# Swapping side chains in a minibinder against a DUF4375 protein

The target is a DUF4375 domain-containing protein.

Target sequence: MTADIHQGGCQQHSDAPPESLALLIWRWYGEEQYRRLILLGELGPALQFLARDAEWQEANIGCCADCNLWSDHLQYLHAFVHGFPPRLLPRAHAHLQALLAACEALSHEAYVDLEGNNFDHPQWAPLRTAAQEALALLGWQEFEAHMPALVEDCQTALEKWRS

Starting minibinder: RKREVIRRAQKVLPTPEALKVMFTILETKDKEKEEELLEKLEKILDENDPDSPEVEKKIMAAVDEFLAEN

This is the structural model for those sequences.
Amino acid sequence: MTADIHQGGCQQHSDAPPESLALLIWRWYGEEQYRRLILLGELGPALQFLARDAEWQEANIGCCADCNLWSDHLQYLHAFVHGFPPRLLPRAHAHLQALLAACEALSHEAYVDLEGNNFDHPQWAPLRTAAQEALALLGWQEFEAHMPALVEDCQTALEKWRS
Amino acid sequence: RKREVIRRAQKVLPTPEALKVMFTILETKDKEKEEELLEKLEKILDENDPDSPEVEKKIMAAVDEFLAEN
């Protein structure tokens, strides 16, 4: 009896997010992987930065993009892609890996030009699309409001381990 | 204490429900209310067979009642 794989589960992608952060959060909290959960709390905002339009990015980068983009955002994408096994969320991991590769391939002109930061550069449009897709694939909106309390608890737990 | 209750709940609940319990506990800032919730959940976990479908219903009812009050 193999028809059971079609009993609504694979037809309900509109009602539930695909493989979302729920699996990661559930497993990592039970396994006391507090650093991973803290990193997840940094990944979400990094993806949100990449998903926003050029005007917003300019207003929120703080300083020059070639100084701040990696230190404030992309390092967390890099750490997530390289630090976690793809078996847990293979589709999400593959998508984030491709997004990271595209970020690493940004030309110098995508960061700055003679006028300053250059978030209007054509290379940004596909990155914004990919970041929006990554947020949707992870179901980040469902968990965003919950992450501050989760991260605070994880930070407290790590502080107790070091004391 | 709260992590132990969360871990016990994880063993008897499906993942979406376990996350709801976890977030409810972690997001409760009033320590007195947090302790009341933890005591109620701990009592349910202590008084029921973890393999019983009753434990899931009782835990989620307690959490839903707590959220409605707060």
């Amino acid at each position: 009896m193999t028809a059971d794989i079609h009993q609504g589960g694979c037809q309900q992608h509109s009602d539930a997010p695909p493989e979302s952060l729920a699996l990661l959060i559930w497993r990592w909290y039970g396994e006391e992987q507090y650093r991973r959960l803290i990193l997840l709390g940094e990944l979400g905002p990094a993806l949100q930065f990449l998903a926003r339009d050029a005007e917003w990015q300019e207003a929120n980068i703080g300083c020059c993009a070639d100084c701040n983009l990696w230190s404030d955002h992309l390092q967390y994408l890099h750490a997530f892609v390289h630090g976690f096994p793809p078996r847990l969320l293979p589709r999400a991991h593959a998508h984030l890996q491709a997004l990271l590769a595209a970020c690493e391939a940004l030309s110098h002109e995508a960061y700055v030009d003679l006028e300053g930061n250059n978030f209007d550069h054509p290379q940004w449009a596909p990155l914004r699309t990919a970041a929006q897709e990554a947020l949707a694939l992870l179901g980040w909106q469902e968990f965003e409001a919950h992450m501050p309390a989760l991260v605070e608890d994880c930070q407290t737990a790590l502080e107790k381990w070091r004391s | 204490r709260k992590r132990e209750v969360i871990r016990r709940a994880q063993k008897v609940l499906p993942t979406p429900e376990a996350l709801k319990v976890m977030f409810t506990i972690l997001e409760t800032k009033d320590k007195e209310k947090e302790e009341e919730l933890l005591e109620k959940l701990e009592k349910i976990l202590d008084e029921n067979d973890p393999d019983s479908p009753e434990v899931e219903k009782k835990i989620m009812a307690a959490v839903d009642e707590f959220l409605a009050e707060n």

All structures and outcomes here come from computational predictions of the interface, not from measurements.

## Q10N and T15A

What comes of shortening binder residues Gln10 and Thr15?

Predicted affinity increases. Both positions still rest against target Trp26, and the Asn10 backbone adds a hydrogen bond to it. Binder Arg3 trades a hydrogen bond for extra packing, while binder Arg7 reaches target Glu32. Smaller side chains may let the helices settle closer, though neither swap is tested alone. This becomes the working design.

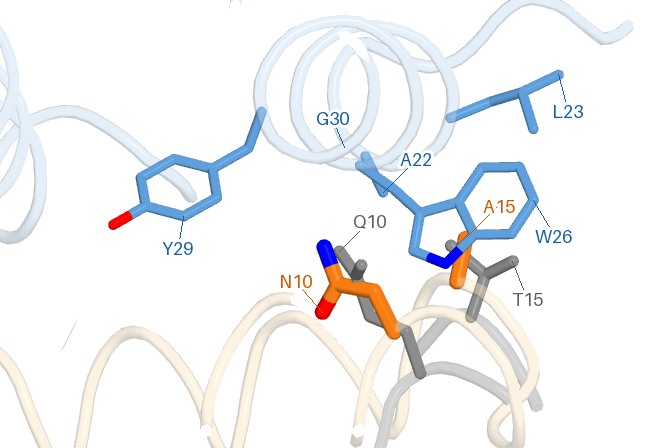
Q10N and T15A near target Trp26 and Tyr29, with old side chains gray, new ones orange and target residues blue. In every panel, a dashed line is a polar contact in that particular model; the text counts only contacts that most of the models share.

## R3I, I6F and E27R

How does the working design respond to Ile3, Phe6 and a reversed charge at position 27?

Predicted binding is weaker. The binder sits differently: position 3 leaves its salt bridge with target Asp153 for target Trp26, and position 6 moves from target Tyr29 to Ala22. Binder residue 27 pairs with Asp153 but loses its hydrogen bond to target His146. The swaps are dropped.

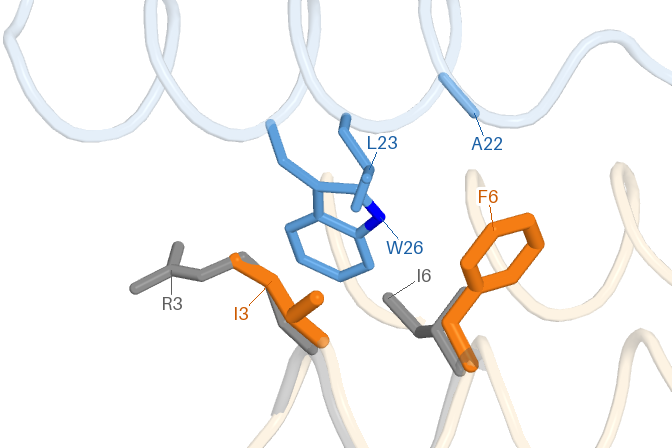
R3I and I6F near target Ala22, Leu23 and Trp26, with the old binder laid onto the new pose.

## A18F, E27D and V55L

What happens when the binder receives an aromatic Phe18, a shorter Asp27 and Leu55?

These swaps are predicted to strengthen binding, and all are kept. Ala18 only grazes target Trp26, whereas Phe18 lies against both Trp26 and target Tyr29. Asp27 keeps the hydrogen bond to target His146, and Leu55 is outside the interface. Binder Arg7 gains a salt bridge with target Glu32 as binder Lys2 loses its own with target Asp153. Aromatic packing is a plausible cause, but this round does not isolate it.

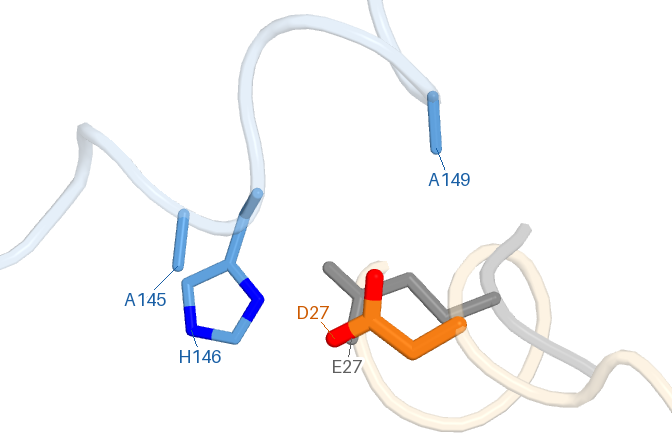
E27D beside target Ala145, His146 and Ala149.

## F18Y, F23A and L26I

How does the binder fare with Tyr18, Ala23 and Ile26 in its second helix?

Predicted affinity decreases sharply, and the variant cannot be placed reliably on the target. In the working design, Phe23 and Leu26 together cover target Phe143, His146, Ala149 and Leu150. Removing a ring and moving a branch point probably spoils that fit, though the hydroxyl at position 18 may also matter.

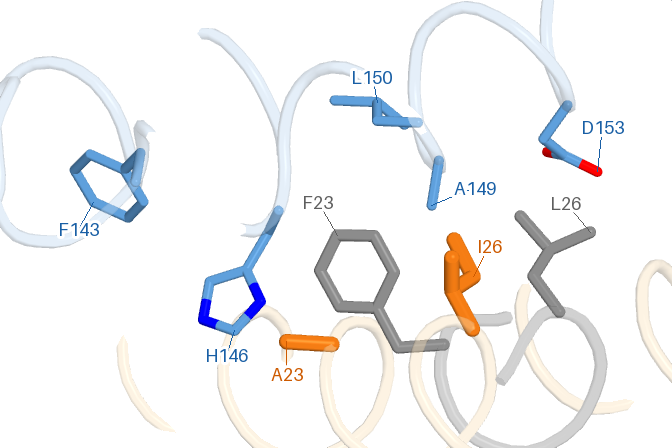
L26I and F23A near target Phe143, His146 and Leu150.

## R3I and L13M

What follows from isoleucine at binder position 3 and methionine at loop position 13?

Predicted binding is reduced. Ile3 still touches target Ala157 but cannot make arginine's salt bridge or hydrogen bond to target Asp153. Binder Arg7 also loses its hydrogen bond to target Tyr29. Since Met13 preserves the loop's backbone bond to target Trp26, losing Arg3 is the likelier cause.

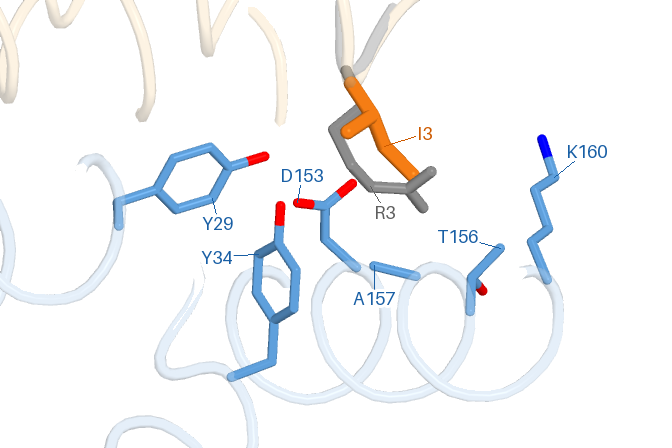
R3I near target Asp153, Ala157 and Lys160.

## R7K, N10Q and V21I

What do three conservative swaps, one restoring the binder's original Gln10, do together?

They give a poorer predicted binder. Binder Lys7 keeps the salt bridge with target Glu32 but lacks arginine's hydrogen bonds to target Tyr29 and Tyr34. Gln10 actually gains contacts, at target Trp26 and Gly30, and binder Ile21 makes no lasting ones. This suggests that position 7 uses arginine's branched hydrogen-bonding tip as well as its charge.

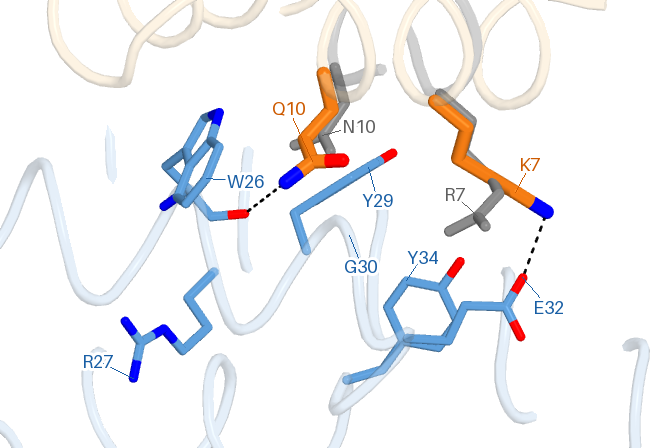
R7K and N10Q near target Trp26, Tyr29, Glu32 and Tyr34.

## I6W and P14Y

What is the effect of large aromatic rings at binder positions 6 and 14?

Predicted binding is much weaker. Both rings find partners, Trp6 at target Tyr29 and Asp153, and Tyr14 at target Trp26. However, binder Arg7 loses its hold on Tyr29, and binder Phe23 leaves target Leu150. The bulk may displace established contacts, and removing proline may loosen the loop.

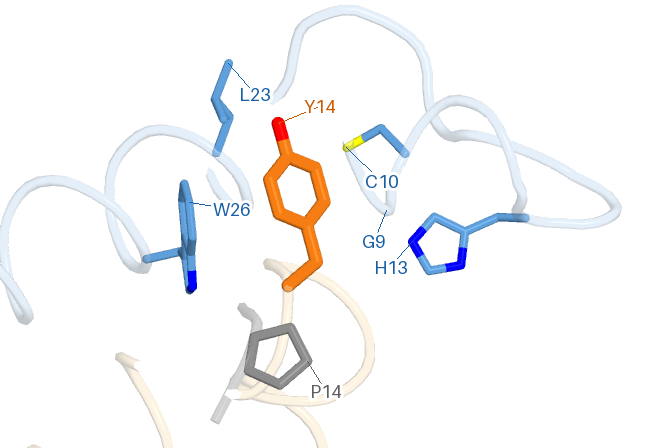
P14Y near target His13, Leu23 and Trp26.

## P14I and L26V

Where does the binder stand with Ile14 in the loop and Val26 in the second helix?

Predicted affinity decreases. Ile14, like the proline, only brushes target Trp26. Val26 retains target Ala149 but no longer reaches target Leu150 or Asp153. The shorter side chain offers the clearest explanation, although a change in loop stiffness cannot be excluded.

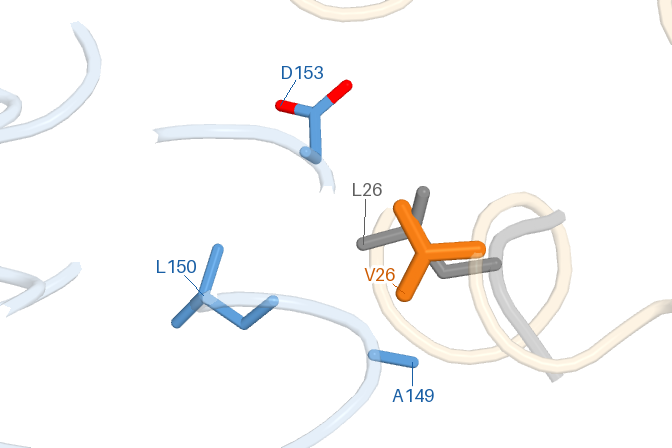
L26V beside target Ala149, Leu150 and Asp153.

## R3K, F23I and D27P

What results from giving the binder Lys3, Ile23 and Pro27?

The combination is predicted to weaken binding greatly. No dependable bound arrangement emerges, so only the old contacts offer clues. The swaps alter the partner of target Asp153, remove the ring against target Phe143 and eliminate the acid bonded to target His146. Proline may also distort the end of the helix.

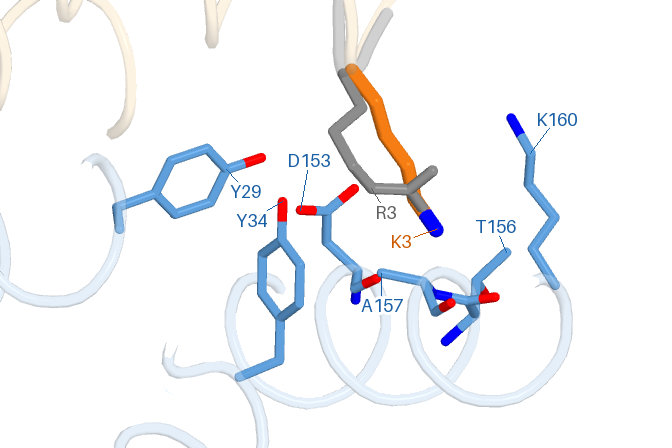
R3K near target Asp153, Ala157 and Lys160, with the variant laid onto the earlier design's pose.

## R1M and E36A

What happens when the binder loses charged side chains at its first residue and in its third helix?

Predicted binding is improved, and both swaps join the working design. Neither position touches the target consistently, before or after, so the contacts do not explain the gain.

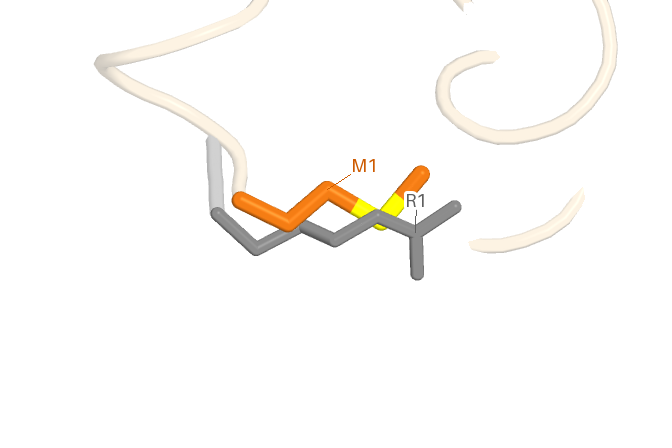
R1M, with no target residue close enough to be drawn.

## L19E and L26A

How does replacing two binder leucines with glutamate and alanine turn out?

The variant is a far poorer predicted binder, with no trustworthy placement. Binder Leu19 normally nestles among target Ala22, Ile25, Trp26 and Phe143, a hydrophobic setting where burying a charge is probably costly. Binder Ala26 is also likely too short to span the surface that leucine covers.

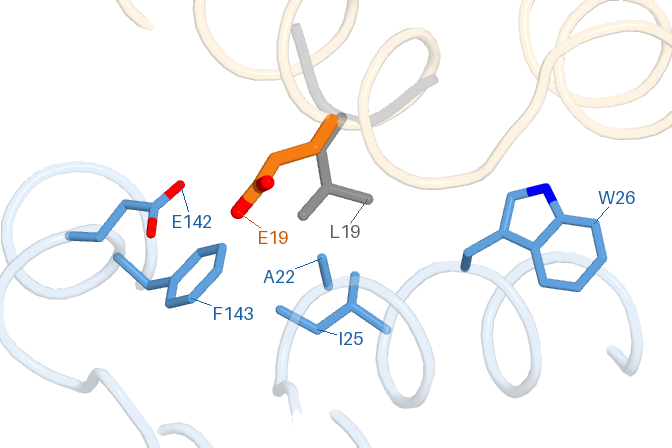
L19E among target Ala22, Ile25, Trp26 and Phe143, with the variant laid onto the earlier design's pose.

## R3M, A15L and L19R

What if the binder carries Met3, Leu15 and Arg19?

Predicted affinity falls steeply, and the binder's position becomes uncertain. Met3 cannot form a salt bridge with target Asp153, and Leu15 adds bulk where alanine meets target Leu23 and Trp26. Arg19 would bring charge into the hydrophobic pocket. Neither sign of charge seems suited to position 19, though both are tested alongside other swaps.

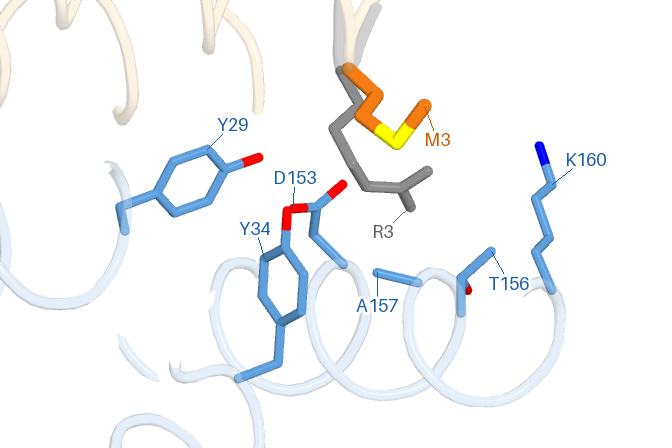
R3M near target Asp153, Ala157 and Lys160, with the variant laid onto the earlier design's pose.

## R7Y, A15M and L26V

How does a binder with Tyr7, Met15 and Val26 compare with the working design?

Its predicted binding is weaker. Tyr7 merely skims target Gly30 and Glu32, without arginine's salt bridge or hydrogen bonds, and Val26 loses target Ala149 and Leu150. Met15 adds target Ala22, but binder Asn10 and Leu13 lose their backbone bonds to target Trp26, perhaps pushed away by its bulk. New contacts from binder Lys2 and Arg3 apparently do not compensate.

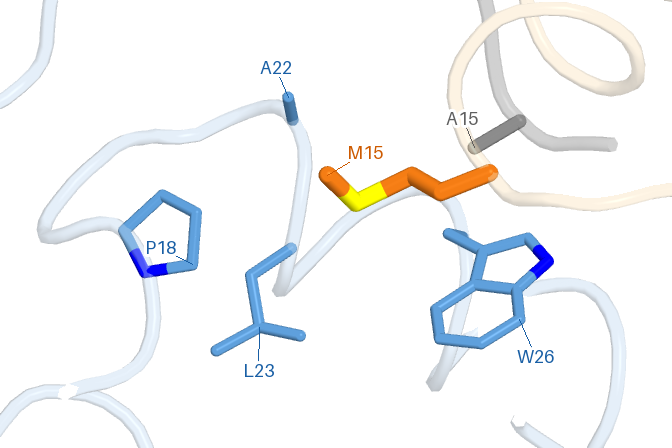
A15M near target Ala22, Leu23 and Trp26.

## I6F and F23H

What do phenylalanine at binder position 6 and histidine at 23 bring?

They are predicted to weaken binding. Phe6 stays against target Tyr29, but binder Arg7 loses that residue, as it does with I6W, which suggests crowding. The smaller, more polar His23 keeps target Phe143 and His146 but misses target Leu150. Binder Leu26 also slips off target Asp153.

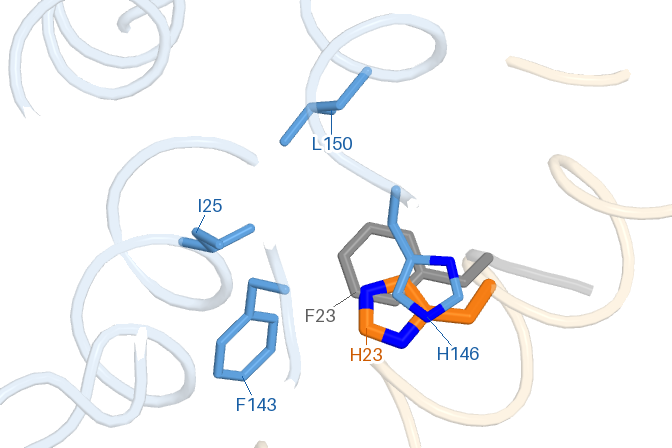
F23H near target Phe143, His146 and Leu150.

## L13Y, L19M and L26S

What is the outcome when three binder leucines become tyrosine, methionine and serine?

Predicted binding is greatly reduced, and the modelled complex is too uncertain to show new contacts. Small, polar Ser26 seems a poor substitute for the binder's leucine against target Ala149 and Leu150. Binder Met19 remains hydrophobic but may fit its pocket differently, and binder Tyr13 could disturb the loop bonded to target Trp26.

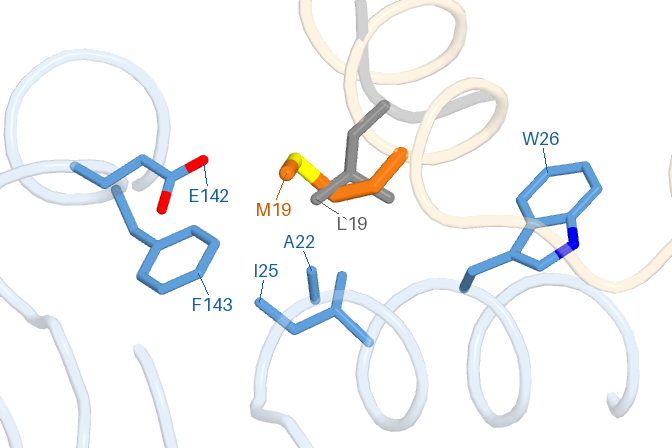
L19M among target Ala22, Ile25, Trp26 and Phe143, with the variant laid onto the earlier design's pose.

## R7D and L26W

What comes of reversing the charge at binder position 7 while enlarging position 26?

Predicted affinity decreases. Binder Asp7 hardly reaches target Tyr29 and cannot form a salt bridge with the likewise negative target Glu32. The binder's new tryptophan meets the same target residues as leucine, but binder Met22 and Phe23 lose target Leu150, possibly through crowding.

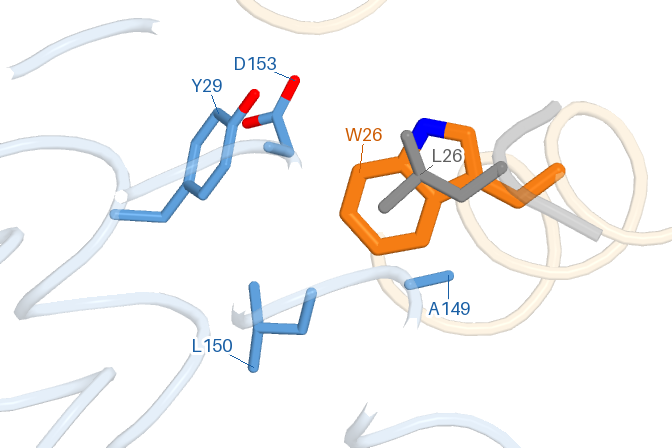
L26W near target Tyr29, Ala149, Leu150 and Asp153.

## What this target wants from a binder

The best design overall emerges from the R1M and E36A round and also carries Q10N, T15A, A18F, E27D and V55L. Its predicted binding is far stronger than that of the starting design, and its interface is modelled with confidence.

Final sequence: MKREVIRRANKVLPAPEFLKVMFTILDTKDKEKEEALLEKLEKILDENDPDSPELEKKIMAAVDEFLAEN

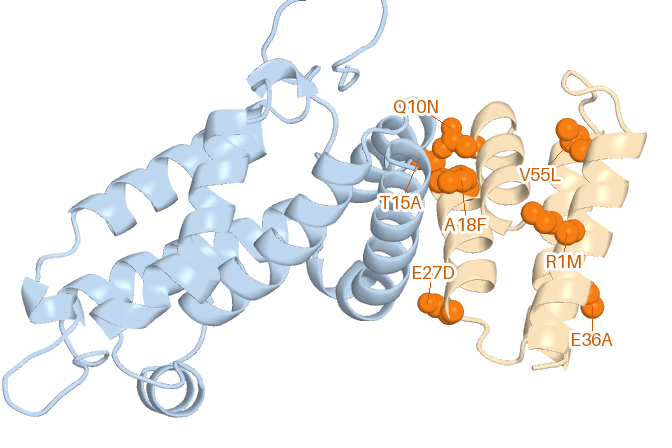
The whole final complex, with the target pale blue, the binder pale orange and side chains that differ from the start as orange spheres.

The predictions favor a hydrophobic face on the binder's second helix. Binder Leu19 fills the pocket formed by target Ala22, Ile25, Trp26 and Phe143, flanked by the binder's small Ala15 and aromatic Phe18. Binder Met22, Phe23 and Leu26 gather around target Leu150, with the Phe23 ring extending to target Phe143 and His146.

Around that face, they favor specific polar partners: binder Arg3 for target Asp153, binder Arg7 for target Glu32 and the backbone of target Tyr29 and Gly30, and binder Asp27 for target His146. The backbones of binder Asn10 and Leu13 hydrogen bond to target Trp26.

They disfavor replacing either of those arginines, putting rings at binder position 6, adding bulk at 15 or charge at 19, and exchanging the binder's Pro14, Phe23 or Leu26 for the alternatives tried. Because every round combines swaps, each preference for a single position remains an inference.